Nanobody substitutions against a Roseobacteraceae RNA 2',3'-cyclic phosphodiesterase

A valine in a strand near the C-terminus of the target, an RNA 2',3'-cyclic phosphodiesterase from Roseobacteraceae, lay beneath much of the starting nanobody's CDR3 loop. All structures and outcomes described here came from computational prediction rather than measurement, and real binding may differ.

Target sequence: MRLFVALPLPEEARDALSDLQTGLRVGRQVGADQFHVTLAFFAEVAPQQLADLDAALEEIRAWPFDVAFSGVDIFGGSKPRLVAAMVRPSPELETLHRAVQGAARLAGLRPERQKFKPHVTLARFGARPPAGLADEVQRYLSDTARAEIPGFVAQGITLTRSTLGGGAPVYDDLAVYPFRPLPDGWADL

Starting nanobody: QVQLQESGGGLVQAGGSLRLSCAASGRTSGINWMGWYRQAPGKERELVATIFLDGFEEYADSVRGRFTIARDNAKNTVYLQMNSLNPEDTAVYYCNAKVVDFKEFISDRYWGQGTQVTVSS

Numbering is sequential along each chain and follows no antibody scheme. The valine, target V176, belonged to a strand running from D172 to P178, flanked by R161 on another strand and by a helix bearing D54 and E58. The binder had its own D54 and E58, both in CDR2. The starting nanobody served as the first working design.

1. The CDR3 mutant F105->Y/S107->A underperformed severely in silico. In the working design, binder F105 lay against target P8, G156, T158 and V176 to P178, while S107 hydrogen-bonded to the V176 backbone. The mutant added a hydroxyl at the first position and removed one at the second. It could not be placed confidently on the target, so neither substitution could be singled out.

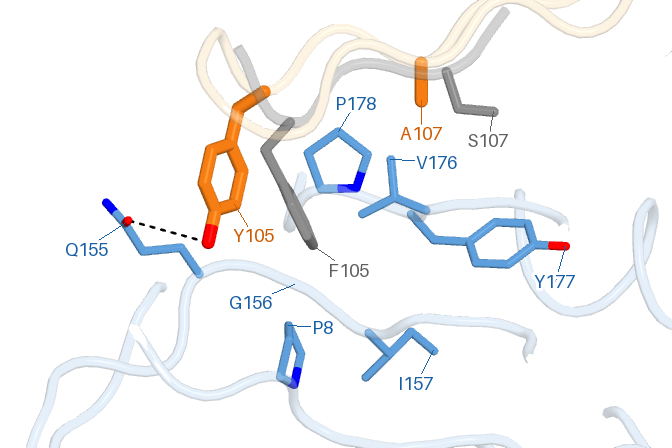
Binder F105->Y/S107->A near target P8, G156 and V176 to P178, with old side chains in gray, new ones in orange and target residues in blue. These views use one predicted model apiece and draw its polar contacts as dashes; a bond that most other predictions lack is treated as absent in the text.

2. F105->S/R109->N was predicted to be highly damaging. Serine only grazed target V176 and P178, leaving most of the phenylalanine's patch uncovered. Binder N109, also in CDR3, still reached target D54 and E58, but through hydrogen bonds instead of salt bridges. Lost nonpolar burial and lost charge pairing were both plausible causes.

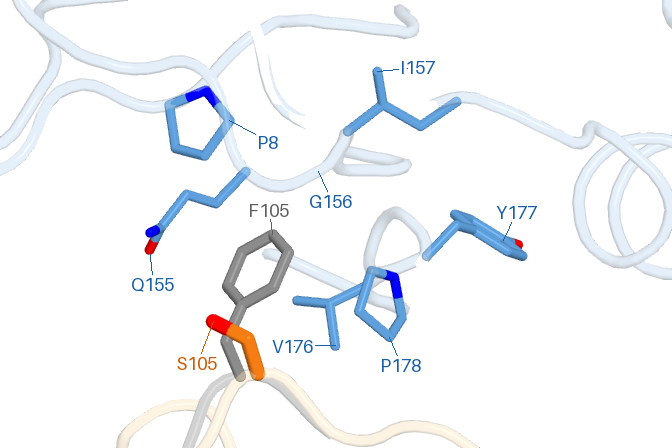
Binder F105->S beside target P8, G156 and V176 to P178.

3. V100->I/I106->R came out ahead in the prediction and became the working design. Within CDR3, the longer isoleucine extended position 100's packing from target V176 to L174 and A175, which probably suited this nonpolar stretch. Binder R106 only brushed V176 and P178. The gain could not be divided between the substitutions, and it came although binder K98 and R109 lost their salt bridges to target E58.

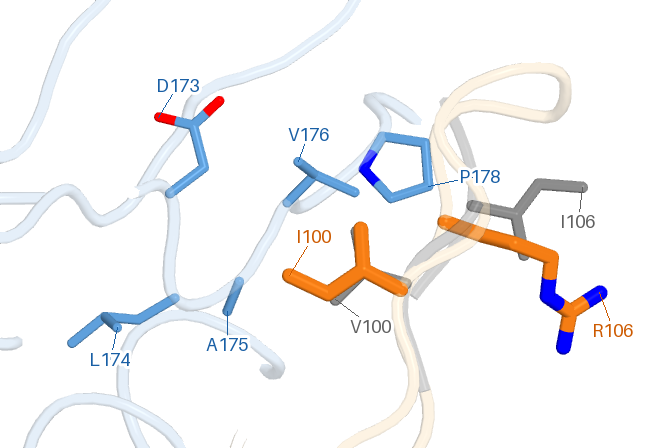
Binder V100->I/I106->R along target D173 to V176 and P178.

4. The mutant D54->G/I100->T fell far behind in the prediction. Glycine at binder position 54 removed the CDR2 salt bridge to target R161, while the smaller, more polar threonine touched only V176. Binder W33 also lost its hydrogen bond to the backbone of target L174. Any of these losses may have contributed.

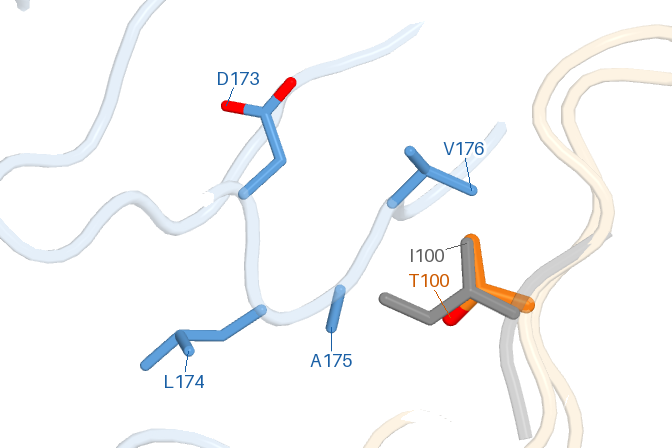
Binder I100->T against target D173 to V176.

5. F105->W/S107->E underperformed by a wide margin in silico. No reliable binding arrangement emerged, so new contacts could not be read. Glutamate would have brought a long, charged side chain to where serine bonded with the backbone of target V176, near the acidic helix. That was a possible conflict, but the enlarged ring at binder position 105 could not be excluded.

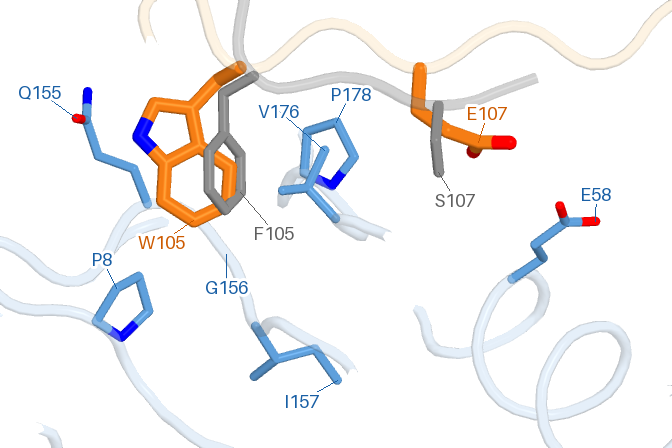
Binder F105->W/S107->E near target P8, E58, V176 and P178.

6. The CDR2 pair F52->H/F56->H was predicted to do substantial damage. Binder F52 had packed against target M1, L50, R161 and L174; histidine kept L174 and hydrogen-bonded to R161, but left M1 and L50. Binder H56 rested on R161, which F56 had scarcely reached. The new polar contact apparently did not repay the loss of hydrophobic packing, which extended to binder W33's contact with L50.

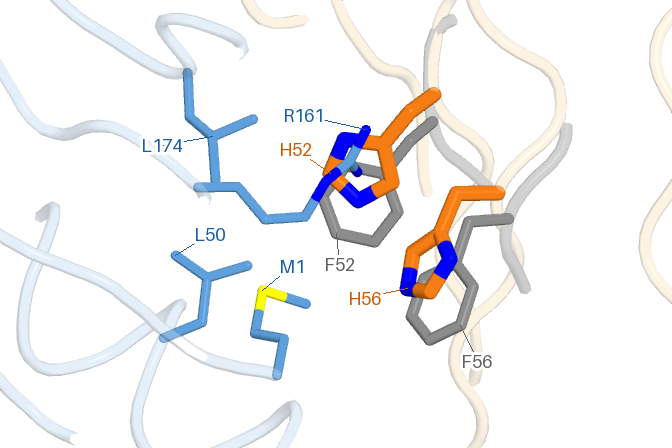
Binder F52->H/F56->H among target M1, L50, R161 and L174.

7. F105->W/R106->E came out well behind in the prediction. Tryptophan covered much the same patch as phenylalanine, gaining target Q155 and losing T158, and binder E106 was as peripheral as the arginine had been. The contacts did not explain so large a decline, although reversing a charge near an acidic surface might have mattered.

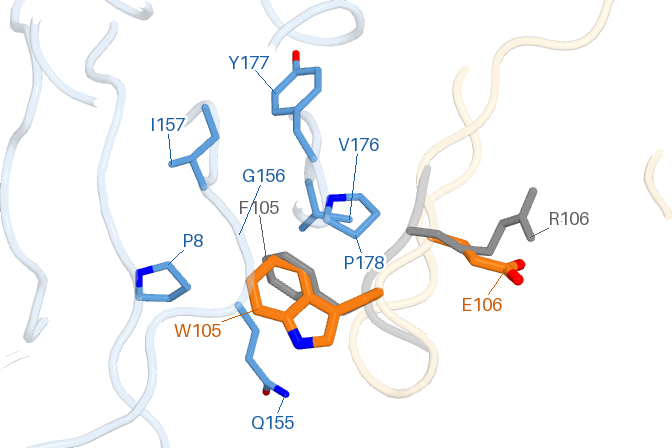
Binder F105->W/R106->E beside target P8, Q155, G156 and V176 to P178.

8. F102->Y/R106->E was predicted to be tolerated, with essentially no change, and was not adopted. The tyrosine in CDR3 gained a hydrogen bond to target D173 but gave up packing on V176, while binder E106 stayed at the margin. Glutamate at 106 was therefore not always costly, though opposing effects of the two substitutions might have cancelled.

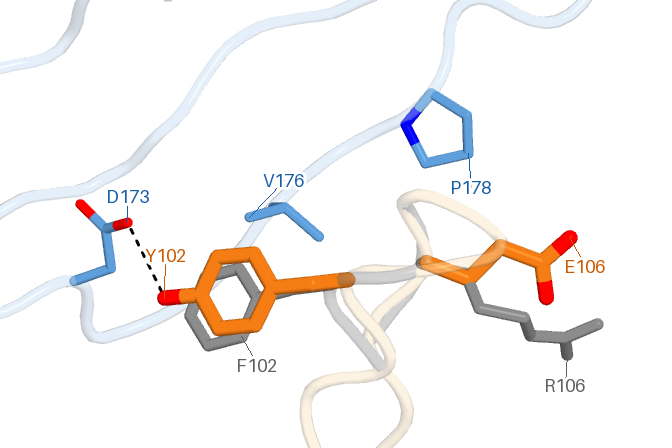
Binder F102->Y/R106->E near target D173, V176 and P178.

9. F102->Y/F105->W outperformed the working design in silico and replaced it. Binder Y102 again hydrogen-bonded to target D173, and W105 retained all of the phenylalanine's partners while adding I157. The broader ring seemed to suit this largely nonpolar patch. Because tryptophan had fared poorly in mutants 5 and 7, however, any benefit evidently depended on the surrounding residues.

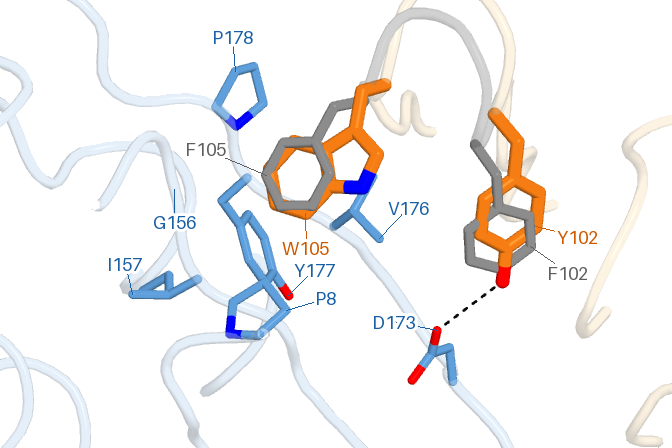
Binder F102->Y/F105->W against target P8, I157, D173 and V176 to P178.

10. N32->A/L53->R was predicted to be advantageous, and both substitutions were carried forward. In CDR1, alanine traded the asparagine's hydrogen bond to the target D173 backbone for packing on L174. In CDR2, arginine just reached D173, where leucine had made no stable contact. A positive charge near this aspartate may have helped, but such light contacts explained the gain only in part.

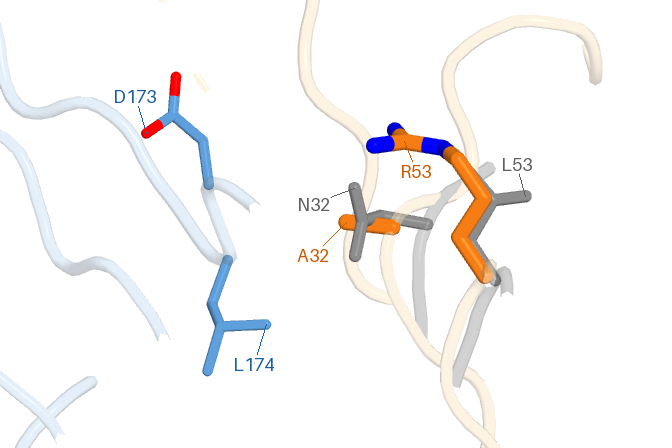
Binder N32->A/L53->R beside target D173 and L174.

11. The mutant W105->V/S107->D underperformed heavily in silico. Valine retained only target P178 from the tryptophan's extensive patch. Binder S107 had packed on A175 and hydrogen-bonded to the V176 backbone, partly through its own main chain, whereas aspartate made no lasting contact. This part of CDR3 thus seemed to have largely come away from the strand.

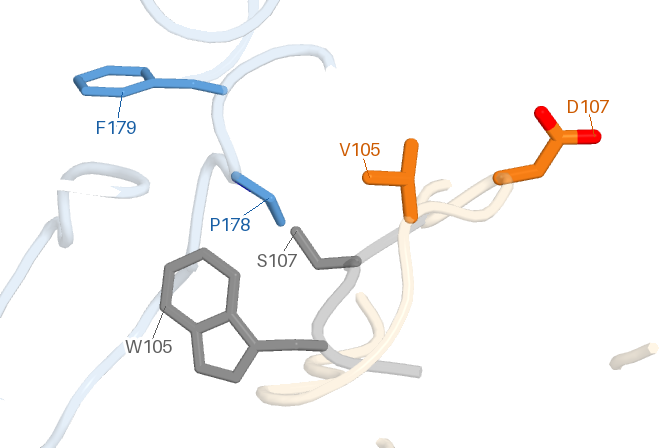
Binder W105->V/S107->D near target P178 and F179, with the old binder laid onto the new pose.

12. F52->Y/W105->S came out behind in the prediction. Tyrosine preserved the phenylalanine's packing on target M1, L50 and L174, but serine, as in mutant 2, only skimmed V176 and P178. Removal of the large ring at binder position 105 was the likelier cause, though it was not tested alone.

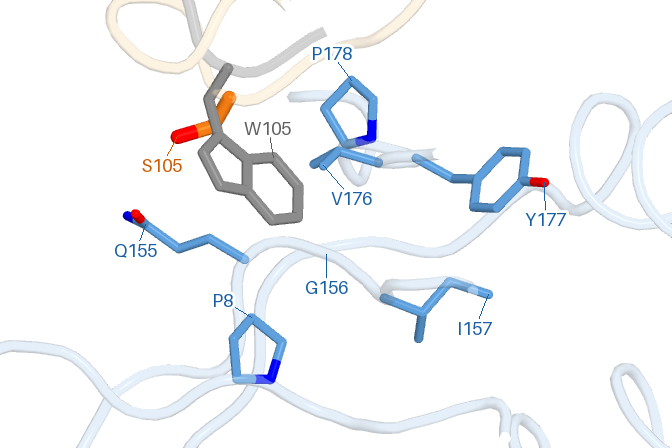
Binder W105->S beside target P8, G156, I157 and V176 to P178.

13. The prediction for F56->W/S107->Y was that it would be damaging. Binder W56 lay on target R161 much as phenylalanine had. Y107 hydrogen-bonded to target D54 and packed on A175 to Y177, but the hydrogen bonds to the V176 backbone disappeared, and binder W33 and K98 no longer packed on target D54. Wider contact apparently did not replace the serine's close fit to the strand.

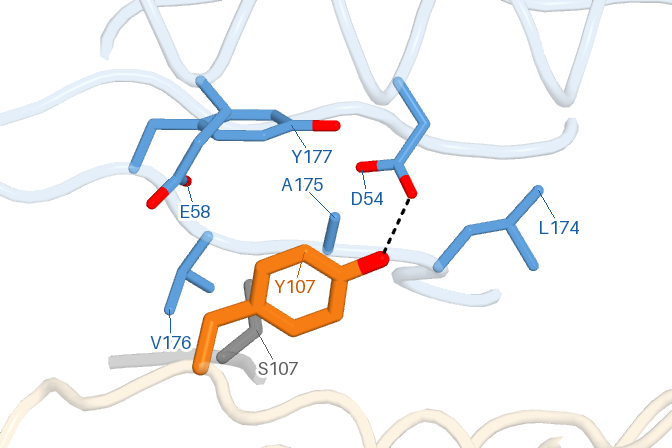
Binder S107->Y between target D54, E58 and L174 to Y177.

14. W33->F/D54->Y underperformed in silico. Lacking the indole NH, phenylalanine in CDR1 could not hydrogen-bond to the target L174 backbone, and it also lost packing on target L50 and D54. Binder Y54 rested on target D172, removing a like-charge approach but also the salt bridge to R161. A new salt bridge from binder R53 to D172 was evidently insufficient compensation.

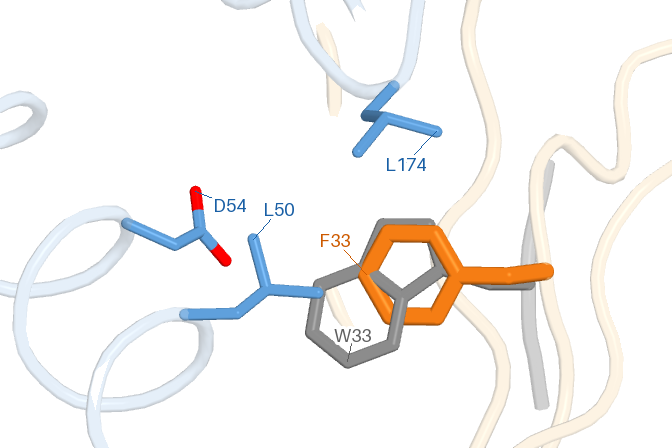
Binder W33->F near target L50, D54 and L174.

15. With A32->W/S107->V, the design came out far behind in the prediction. The complex was too uncertain for contacts to be assigned. Tryptophan may have crowded the spot where alanine met target L174, and valine lacked the serine hydroxyl that could bond to the V176 backbone.

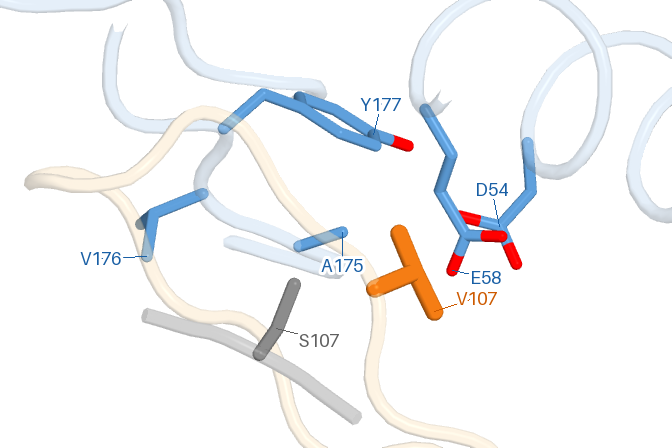
Binder S107->V near target D54, E58 and A175 to Y177, with the mutant laid onto the earlier design's pose.

16. F56->G/K98->R outperformed the working design in silico and took its place. Glycine gave up most of the contact with target R161, suggesting that a ring at binder position 56 was dispensable. Arginine in CDR3 kept the lysine's salt bridges to target D54 and E58, and its broad guanidinium group may have spanned them better. Binder D54 also ceased to sit close to the like-charged target D172. Neither substitution could be credited alone.

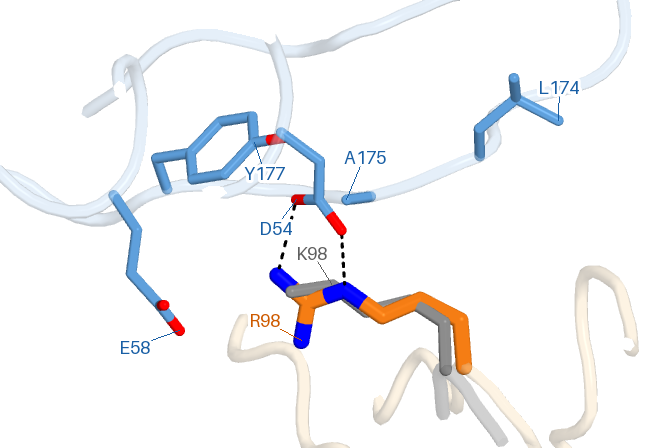
Binder K98->R facing target D54 and E58, near L174, A175 and Y177.

17. F52->V/R109->I was predicted to be severely damaging. Valine still touched target R161 and L174 but, like histidine earlier, missed M1 and L50. Isoleucine could not form the arginine's salt bridges to target D54 and E58, and binder D54 lost its own to R161. Hydrophobic packing and charge pairing thus appeared to suffer together.

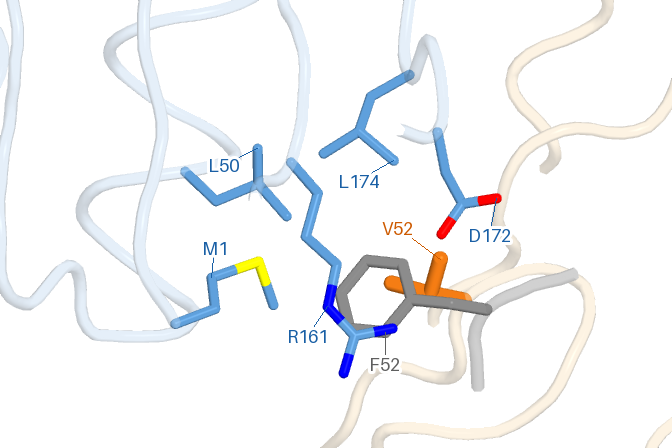
Binder F52->V among target M1, L50, R161, D172 and L174.

The best design overall was mutant 16, which carried N32->A, L53->R, F56->G, K98->R, V100->I, F102->Y, F105->W and I106->R. It came out far ahead of the starting nanobody in the prediction, with a confidently modelled interface.

Final nanobody: QVQLQESGGGLVQAGGSLRLSCAASGRTSGIAWMGWYRQAPGKERELVATIFRDGGEEYADSVRGRFTIARDNAKNTVYLQMNSLNPEDTAVYYCNARVIDYKEWRSDRYWGQGTQVTVSS

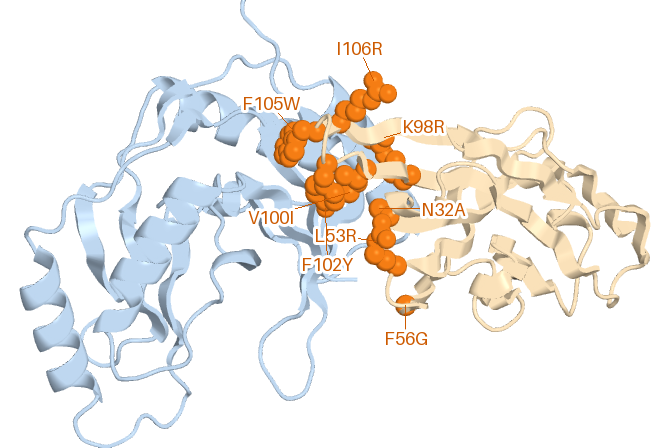
The whole final complex, with the target in pale blue, the binder in pale orange and side chains that differ from the start as orange spheres.

The predictions favored a binder that followed the target strand from D173 to P178, although paired substitutions left individual preferences as inferences. Along this strand, they favored isoleucine at binder position 100, a tyrosine at 102 bonding to target D173, and a large aromatic ring at 105 over target P8, G156 to T158 and V176 to P178. Tryptophan served there in the best design, but did not help in every combination. Serine at binder position 107 and tryptophan at 33 supplied hydrogen bonds to the target backbone, and every mutant replacing either fell behind.

Beside the strand, the predictions favored phenylalanine at binder position 52 against target M1, L50 and L174. They also favored complementary charges, with arginines at binder positions 98 and 109 facing target D54 and E58, and binder D54 facing target R161. Binder positions 32, 53, 56 and 106 accepted changes of character and appeared less central. The changes to avoid, on this computed evidence, were small side chains at 105, smaller or more polar ones that left M1 and L50 uncovered at 52, replacement of S107 or W33, and removal of the charge at binder position 54 or 109.